# Designing a nanobody against a bacterial amidase

The starting design is a 112-residue nanobody that sits against a helix and a neighbouring patch of strands and loops on its target, an N-acetylmuramoyl-L-alanine amidase from Gammaproteobacteria. Nothing here is measured: every structure and outcome is a computed prediction.

Target: MTGIIIHCADTPNGRETTAADIDLWHGQRKPPFTRMQDACVGTGPWVGKGQHAVDLKHIGYHFVIRINGAVEVGRRLSETGAHCRGYNQKSIGICLAGTDKFTLEQWQSLKALVTGLQIKLNSLYKAELDVKGHRQLNSAKTCPGFDVPAWLENNRQPLPGHVLTLDNAQEKARES

Starting binder: EVQLVESGGGLVQAGGSLRLSCVASGITIGDYLLAWYRQPPGNERDWVATILEEVTAYADSVKGRFTVSRDNAKNTLYLQMNSLEPEDTATYYCWDVEREIWGQGTLVTVSS

Modelled complex:
């Protein structure tokens, strides 16, 4: 494991997107993403209706950061991802719900997760994990909707123009 | 056997403070991604805080009032809750995000 790749879900800004949602969509791909059977057992997020986990059979990311900042696990760190062709075996995939504007909670969780993974894994692998956005590795992509090098240079603080406040989601289009 | 056990919940007046503990057995919590969640009566579990190594993140509703920490020597995750409000009333759960292990929860009731 030599890197972290940051993604967005390419969903409307402010719309909730969970690991279970992404798992469904990755299973609808042609061909669908697949996981080894034993890798997906007990990996689904708890959804608040008791203590049931929904097995995630298809999700390609290792982590999903929800609109409220919650971090959900997709694939375990030991499992090869399905999130960036050519990099899946050597990188961790982190997906932010949204397109190009993220809540302050999402920005805080992204900083905590990326920084914490580097601390943990740089020591474990005796090597420095690099951090890139998907579009730095695939010029056909706009994902994750912001400049990851600029974010890293900005002390991992929210980038201007990419902050979503839920109370400014939109009142516009409605001519009332 | 792997277990997370929360404790320290109870009844407290608004404006008060409470410290929750989550003791792990069968696993080491040291460098893993851990979180606190809460479930208000009749509602879904809501994320409260996350900790990985020395880095933390908080839900906006608790930021500045709650502090997550861990003591690796005691294999324990803490949630210090200050300036409690009635809206903080919930069952609080610790969650090992990477291993997907939940605790059984501890009830916090904040009275006005």
């Amino acid at each position: 494991m030599t890197g972290i790749i940051i993604h967005c879900a390419d969903t409307p800004n402010g719309r909730e997107t969970t690991a279970a949602d992404i798992d469904l969509w990755h299973g609808q791909r042609k061909p669908p993403f697949t996981r080894m059977q034993d890798a997906c057992v007990g990996t689904g997020p708890w959804v608040g209706k008791g203590q049931h986990a929904v097995d995630l059979k298809h999700i390609g990311y290792h982590f999903v950061i929800r609109i409220n900042g919650a971090v959900e696990v997709g694939r375990r760190l030991s499992e090869t991802g399905a999130h960036c062709r050519g990099y899946n075996q050597k990188s961790i995939g982190i997906c932010l719900a949204g397109t190009d504007k993220f809540t302050l909670e999402q920005w805080q969780s992204l900083k905590a997760l990326v920084t914490g993974l580097q601390i943990k894994l740089n020591s474990l692998y005796k090597a420095e994990l690099d951090v890139k956005g998907h579009r730095q590795l695939n010029s056909a992509k706009t994902c994750p909707g912001f400049d990851v090098p600029a974010w890293l240079e900005n002390n991992r603080q929210p980038l201007p123009g990419h902050v979503l406040t839920l109370d400014n989601a939109q009142e516009k289009a409605r001519e009332s | 056997e792997v277990q997370l056990v929360e404790s320290g919940g109870g009844l407290v007046q608004a404006g008060g403070s409470l410290r929750l503990s989550c003791v792990a057995s069968g696993i080491t919590i040291g460098d893993y991604l851990l979180a606190w969640y809460r479930q208000p009566p009749g509602n879904e579990r809501d994320w409260v805080a996350t900790i990985l190594e020395e880095v933390t993140a908080y839900a906006d509703s608790v930021k500045g009032r709650f502090t997550v920490s861990r003591d690796n020597a005691k294999n324990t995750l803490y949630l210090q809750m200050n300036s409690l409000e009635p809206e903080d009333t919930a069952t609080y759960y610790c969650w090992d995000v990477e291993r997907e292990i939940w605790g059984q929860g501890t009830l916090v009731t904040v009275s006005s």

Numbering is sequential along each chain, with no antibody scheme. The binder's CDR2 region follows the helix from target Q108 to K120, and binder E98 in CDR3 forms a salt bridge with that lysine. Binder L33 and V97 rest on target F63 and V73, while binder W47 covers target N68, G69 and A70. Each design mutates the template, meaning the best design so far.

1. Problem: Binder L52 touches target L113, G116 and L117, binder A57 meets target Q108 and S109, and binder Y58 has a backbone hydrogen bond to Q108. Do L52V, A57Q and Y58L compromise binding relative to the template? Solution: Yes, predicted binding suffers badly. No reliable pose emerges, so contacts cannot tell us which mutation is responsible.

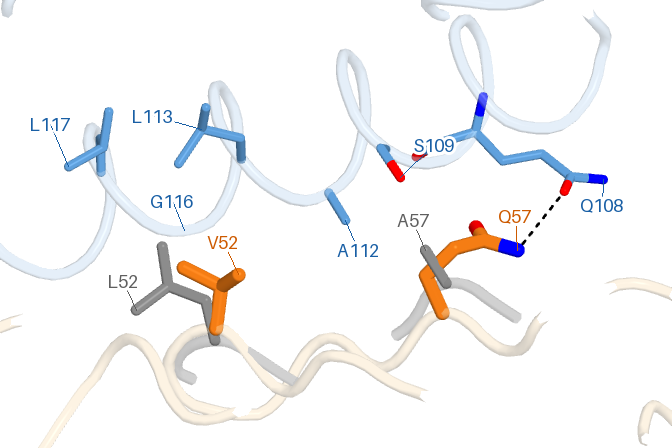
A57Q and L52V beside target Q108, S109, L113 and L117, with old side chains gray, new ones orange and target residues blue. The close-ups each come from a single predicted structure, whose polar contacts are dashed; only those that persist from model to model count as bonds in the text.

2. Problem: Binder L52 lies against the helix's leucines, and binder E100 touches target T43. Would you expect L52E and E100R to destabilise the complex? Solution: Yes, it is predicted to be much less stable. The binder's placement is uncertain, but burying a carboxylate among leucines is a plausible cost.

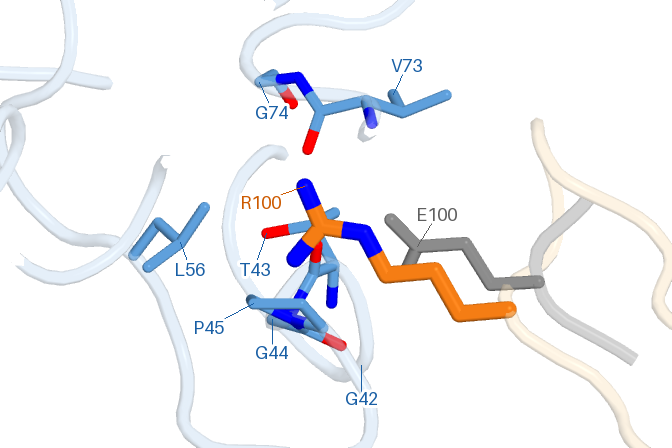
E100R overlaid on the template's pose, near target T43, V73 and G74.

3. Problem: Binder A57 and Y58 both contact target Q108, while binder E98 pairs with target K120. Is combining A57R, Y58F and E98D deleterious to binding? Solution: Yes, strongly so in the prediction. There is no dependable pose to inspect, though arginine may crowd the helix and the shorter aspartate may struggle to reach K120.

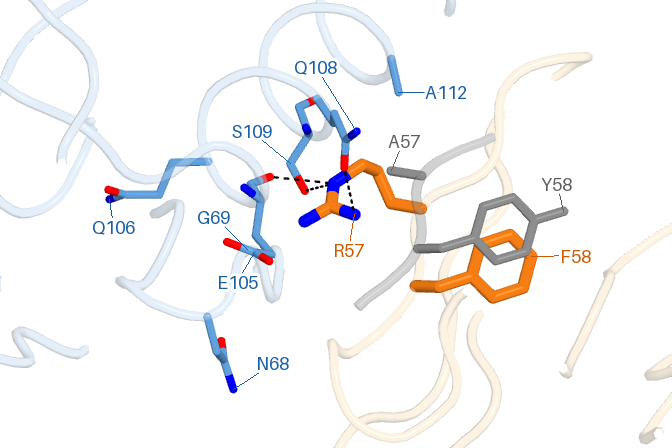
A57R and Y58F with target E105, Q108 and S109.

4. Problem: Binder E54 leans on target I119, and binder V97 on target V73. True or false: E54Y with V97E would boost affinity. Solution: False; predicted affinity drops sharply. The new contacts are unresolved. A charge beside the nonpolar V73 could be unfavorable, but the tyrosine may also contribute.

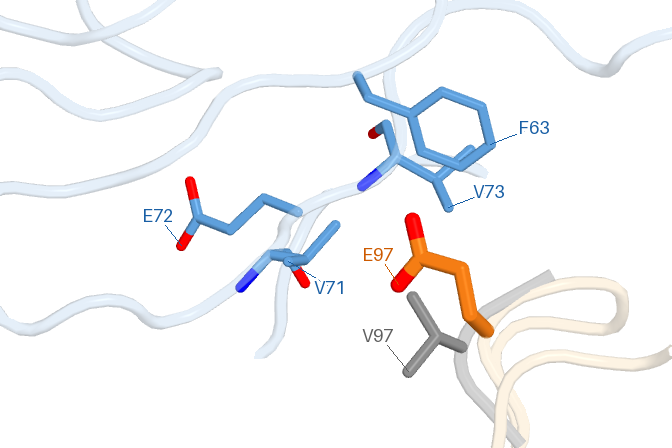
V97E overlaid on the template's pose, near target F63, V71 and V73.

5. Problem: Binder V55 touches target A112 and T115, binder A57 sits on target Q108 and S109, and binder E100 meets target T43. Say we engineer in V55F, A57H and E100Q: gain, loss or no real change? Solution: A large predicted loss, with no convincing pose. Two rings replacing small side chains may hold CDR2 away from the helix.

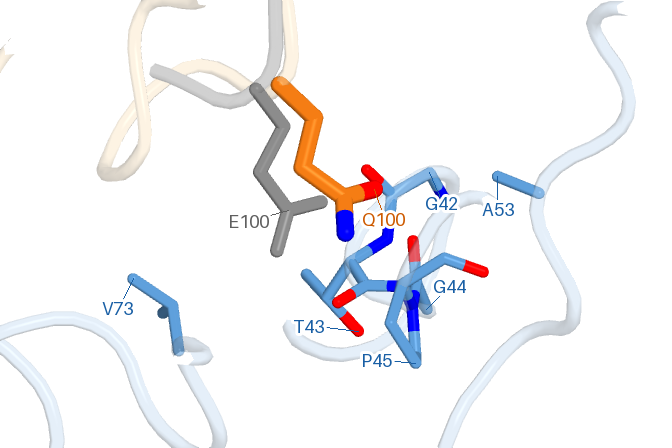
E100Q overlaid on the template's pose, near target G42, T43 and V73.

6. Problem: Binder T28 has no steady partner, while V55 touches target A112 and T115 and binder E100 touches target T43. Do T28D, V55A and E100R improve or worsen binding? Solution: They improve predicted binding, and this becomes the template. The pose shifts, and A55 keeps only the A112 contact. R100 lies against target C40 and hydrogen-bonds to the backbone of target V73 and G74, despite the like charge of target R35 nearby. Those bonds plausibly help, although E100R did not rescue design 2.

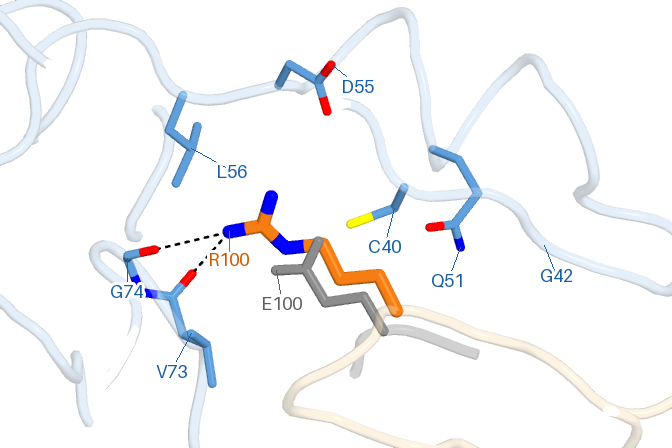
E100R with target C40, V73 and G74.

7. Problem: Binder D28 has no regular contact, E53 touches target G116, I119 and K120, and binder R100 bonds to the target backbone. Do D28T, E53D and R100E compromise binding? Solution: Yes, modelled binding is far weaker, and the pose is uncertain. Glutamate cannot donate arginine's hydrogen bonds, and aspartate offers less reach along the helix; either could matter.

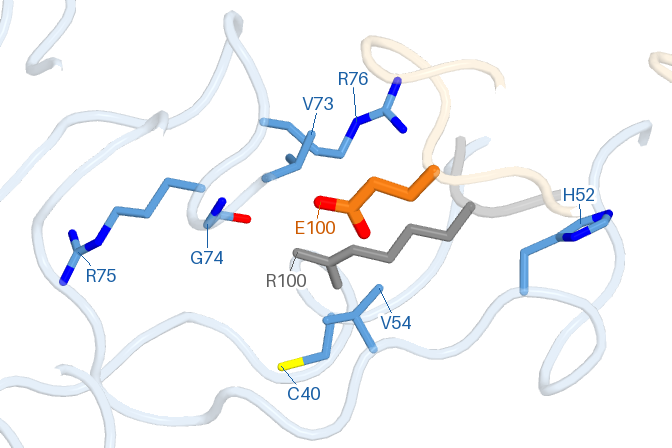
R100E with target C40, V73, G74 and R75.

8. Problem: Binder A57 rests on target Q108 and S109, next to binder Y58's backbone bond to Q108. Would you expect A57K and Y58R to destabilise the complex? Solution: Yes, the computed loss of stability is large. No trustworthy pose results, perhaps because long, charged side chains fit poorly where the chains approach so closely.

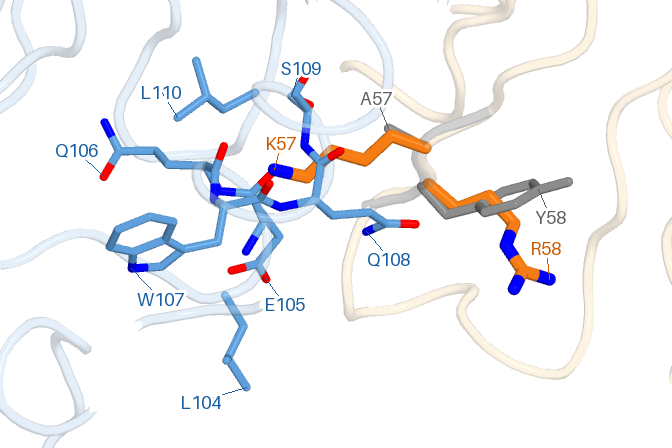
A57K and Y58R overlaid on the template's pose, near target E105, Q108 and S109.

9. Problem: Binder L52 now touches target G116 and L117, binder E53 spans target G116, I119 and K120, and binder Y58 bonds to target Q108. Is combining L52V, E53M and Y58W deleterious? Solution: No, it is predicted to be advantageous, and all three carry forward. In a shifted pose, V52 meets target A112, L113 and G116, M53 touches G116 and K120, and W58 keeps the backbone bond. Binder T50 also gains target V71. Methionine may suit this largely nonpolar surface better than glutamate, though its effect is not isolated.

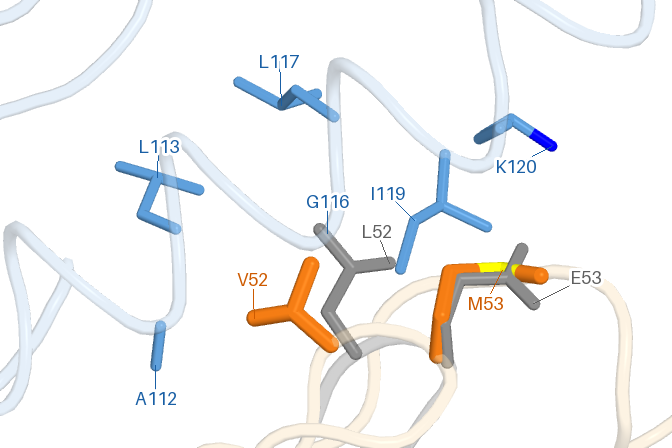
L52V and E53M with target A112, L113, G116 and K120.

10. Problem: Binder A55 sits on target A112, and binder T56 only grazes target Q108 and A112. True or false: A55G with T56N would boost affinity. Solution: False; expected affinity falls steeply. G55 hardly reaches A112, and N56 remains peripheral. Binder T50, V52 and M53 lose target V71, L113 and G116, respectively. Removing alanine's methyl group and freeing the backbone may loosen the whole loop.

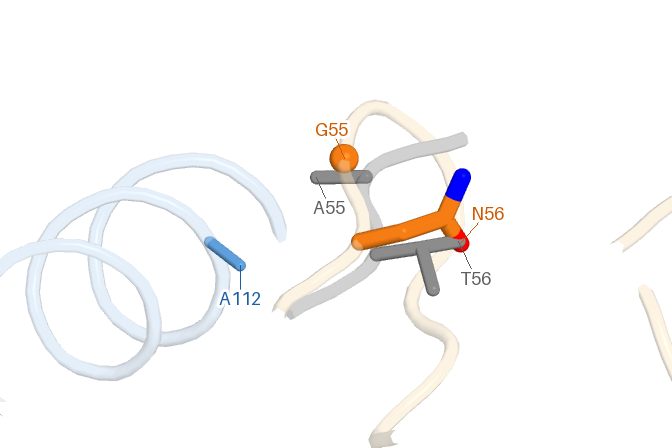
A55G and T56N beside target A112.

11. Problem: Binder V52 contacts target A112, L113 and G116, and binder M53 contacts target G116 and K120. Say we introduce V52L and M53Q: gain, loss or no real change? Solution: A predicted gain, giving a new template. The pose moves, returning L52 to target G116 and L117, while Q53 adds target I119. Binder A55 gains target T115, and binder E98 regains its salt bridge to K120. This closer fit to the helix may outweigh binder R45 and W102 leaving target W46, and binder T50 leaving target V71.

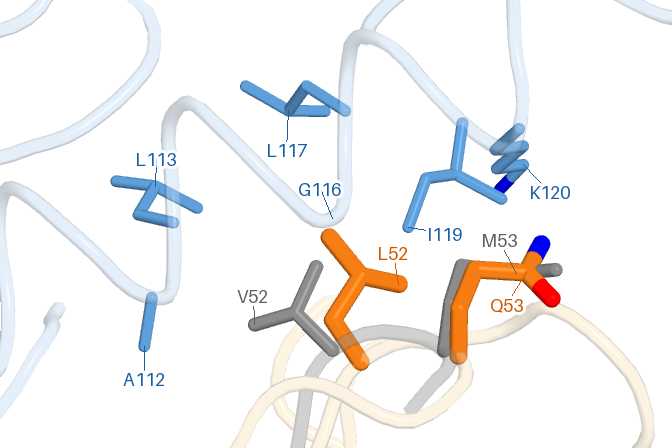
V52L and M53Q with target G116, L117, I119 and K120.

12. Problem: Binder L33 touches target F63 and V71, binder Q53 covers target G116, I119 and K120, and binder W58 bonds to target Q108. Do L33I, Q53D and W58Y improve or worsen binding? Solution: They greatly worsen predicted binding, leaving no reliable pose. As in design 7, a short, charged aspartate at 53 is a suspect, though isoleucine's different branching could also hurt.

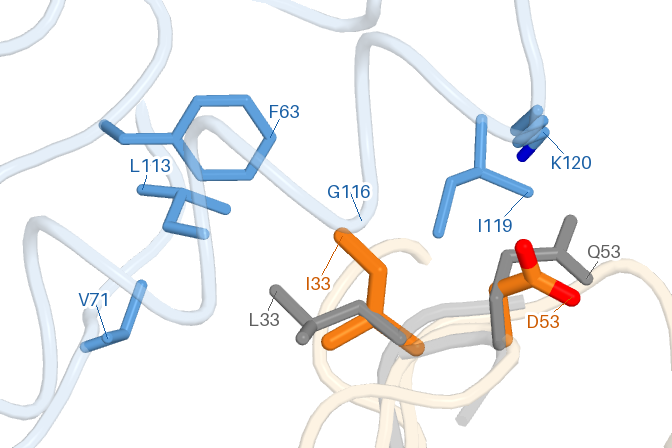
Q53D and L33I overlaid on the template's pose, near target F63, V71, I119 and K120.

13. Problem: Binder G30 has no steady contact, Q53 lies across target G116, I119 and K120, and binder W58 bonds to target Q108. Do G30S, Q53M and W58Y compromise binding? Solution: No, they are a predicted improvement and enter the template. All three positions keep their contact patterns, while the pose shifts and binder A55 loses target T115. The contacts do not explain the gain.

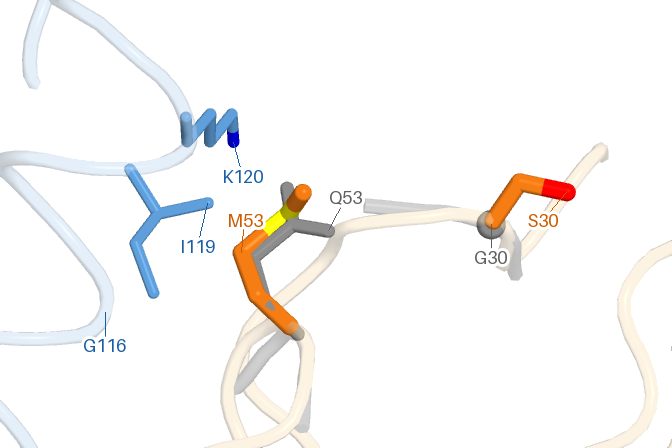
Q53M and G30S with target G116, I119 and K120.

14. Problem: Binder L33 touches target F63, binder A57 meets target Q108 and S109, and binder R100 bonds to the backbone of target V73 and G74. Would you expect L33I, A57L and R100N to destabilise the complex? Solution: Yes, severely, according to the prediction. The pose is unresolved, but leucine may be too bulky at 57 and asparagine too short at 100.

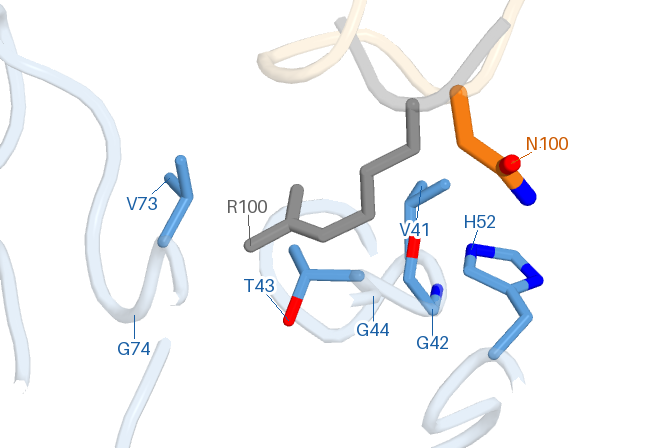
R100N with target T43, V73 and G74.

15. Problem: Binder Y32 brushes target K120, binder A57 touches target Q108 and S109, and binder Y58 bonds to Q108. Is combining Y32F, A57P and Y58F deleterious? Solution: Yes, the computed penalty is large. In the shifted pose, P57 adds target A112 and binder K63 forms a salt bridge with target E105. However, F58 lacks the backbone bond, and binder L52, E54 and D60 lose target L117, I119 and E105, respectively. Proline's rigid ring may pull CDR2 out of alignment.

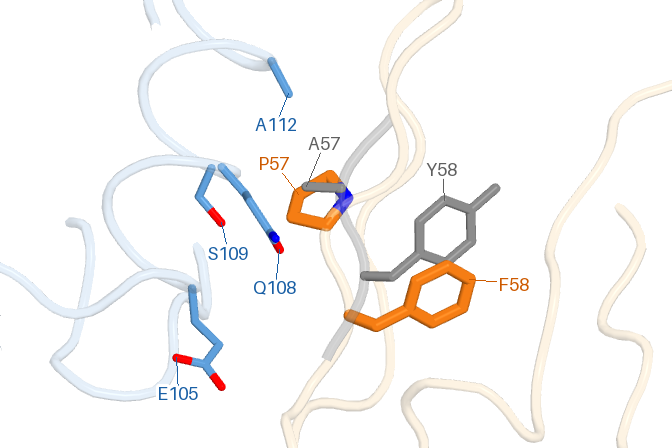
A57P and Y58F with target E105, Q108, S109 and A112.

16. Problem: Binder D31 and Y58 make backbone hydrogen bonds to target K120 and Q108, respectively, and binder E98 pairs with K120. True or false: D31S, Y58S and E98Y would boost affinity. Solution: False; predicted affinity is far lower. Both backbone bonds survive a change of pose, but Y98 settles on target F63 and V73, and binder L33 loses F63. The new packing probably fails to repay the missing salt bridge, and losing the ring at 58 may add to the cost.

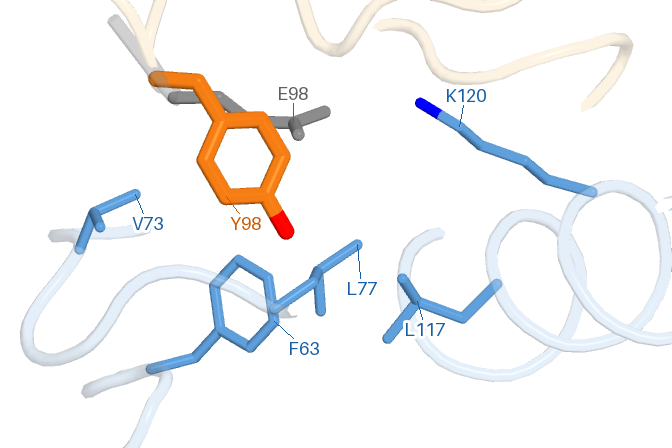
E98Y with target F63, V73 and K120.

17. Problem: Binder L33 rests on target F63, binder L52 on target G116 and L117, and binder A55 on target A112. Say we make L33F, L52D and A55Q: gain, loss or no real change? Solution: A heavy predicted loss, without a credible pose. An acid at 52 echoes design 2, and the larger side chains at 33 and 55 may crowd their partners.

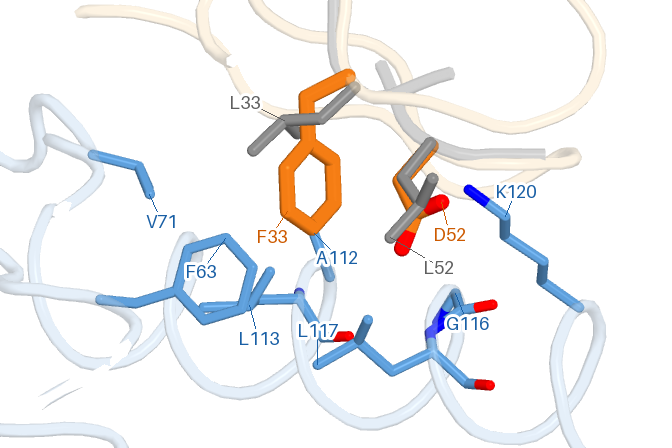
L33F and L52D overlaid on the template's pose, near target F63, G116 and L117.

The best overall is design 13, which is predicted to bind far better than the start and differs from it by T28D, G30S, E53M, V55A and E100R.

Final binder: EVQLVESGGGLVQAGGSLRLSCVASGIDISDYLLAWYRQPPGNERDWVATILMEATAYADSVKGRFTVSRDNAKNTLYLQMNSLEPEDTATYYCWDVERRIWGQGTLVTVSS

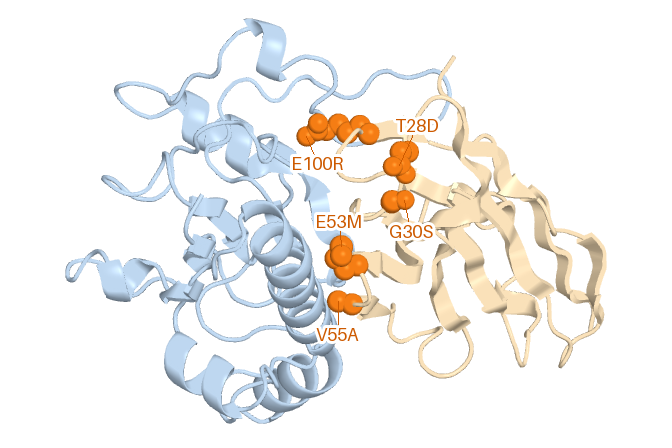
The final complex, with the target pale blue, the binder pale orange and side chains that differ from the start as orange spheres.

What does this target want? Because the mutations come in groups, preferences at single positions are inferences. Along the helix, the predictions favor a nonpolar leucine or valine at binder position 52, a long uncharged side chain such as methionine at 53, and alanine at 55 and 57. They also favor keeping the backbone bond from binder position 58 to target Q108, with tyrosine or tryptophan there.

In CDR3, the predictions favor glutamate at 98 to pair with target K120, and arginine at 100 to reach the backbone of target V73 and G74. Binder L33 on target F63, binder W47 on target N68 to A70, and binder R45 and W102 on target W46 supply further packing.

The changes to avoid are those seen only in designs predicted to be much worse, notably acids at binder position 52, aspartate at 53, glycine or bulky residues at 55, and replacements for L33 or E98. The most repeated warning is at binder A57, where every larger residue tried accompanies a large predicted loss.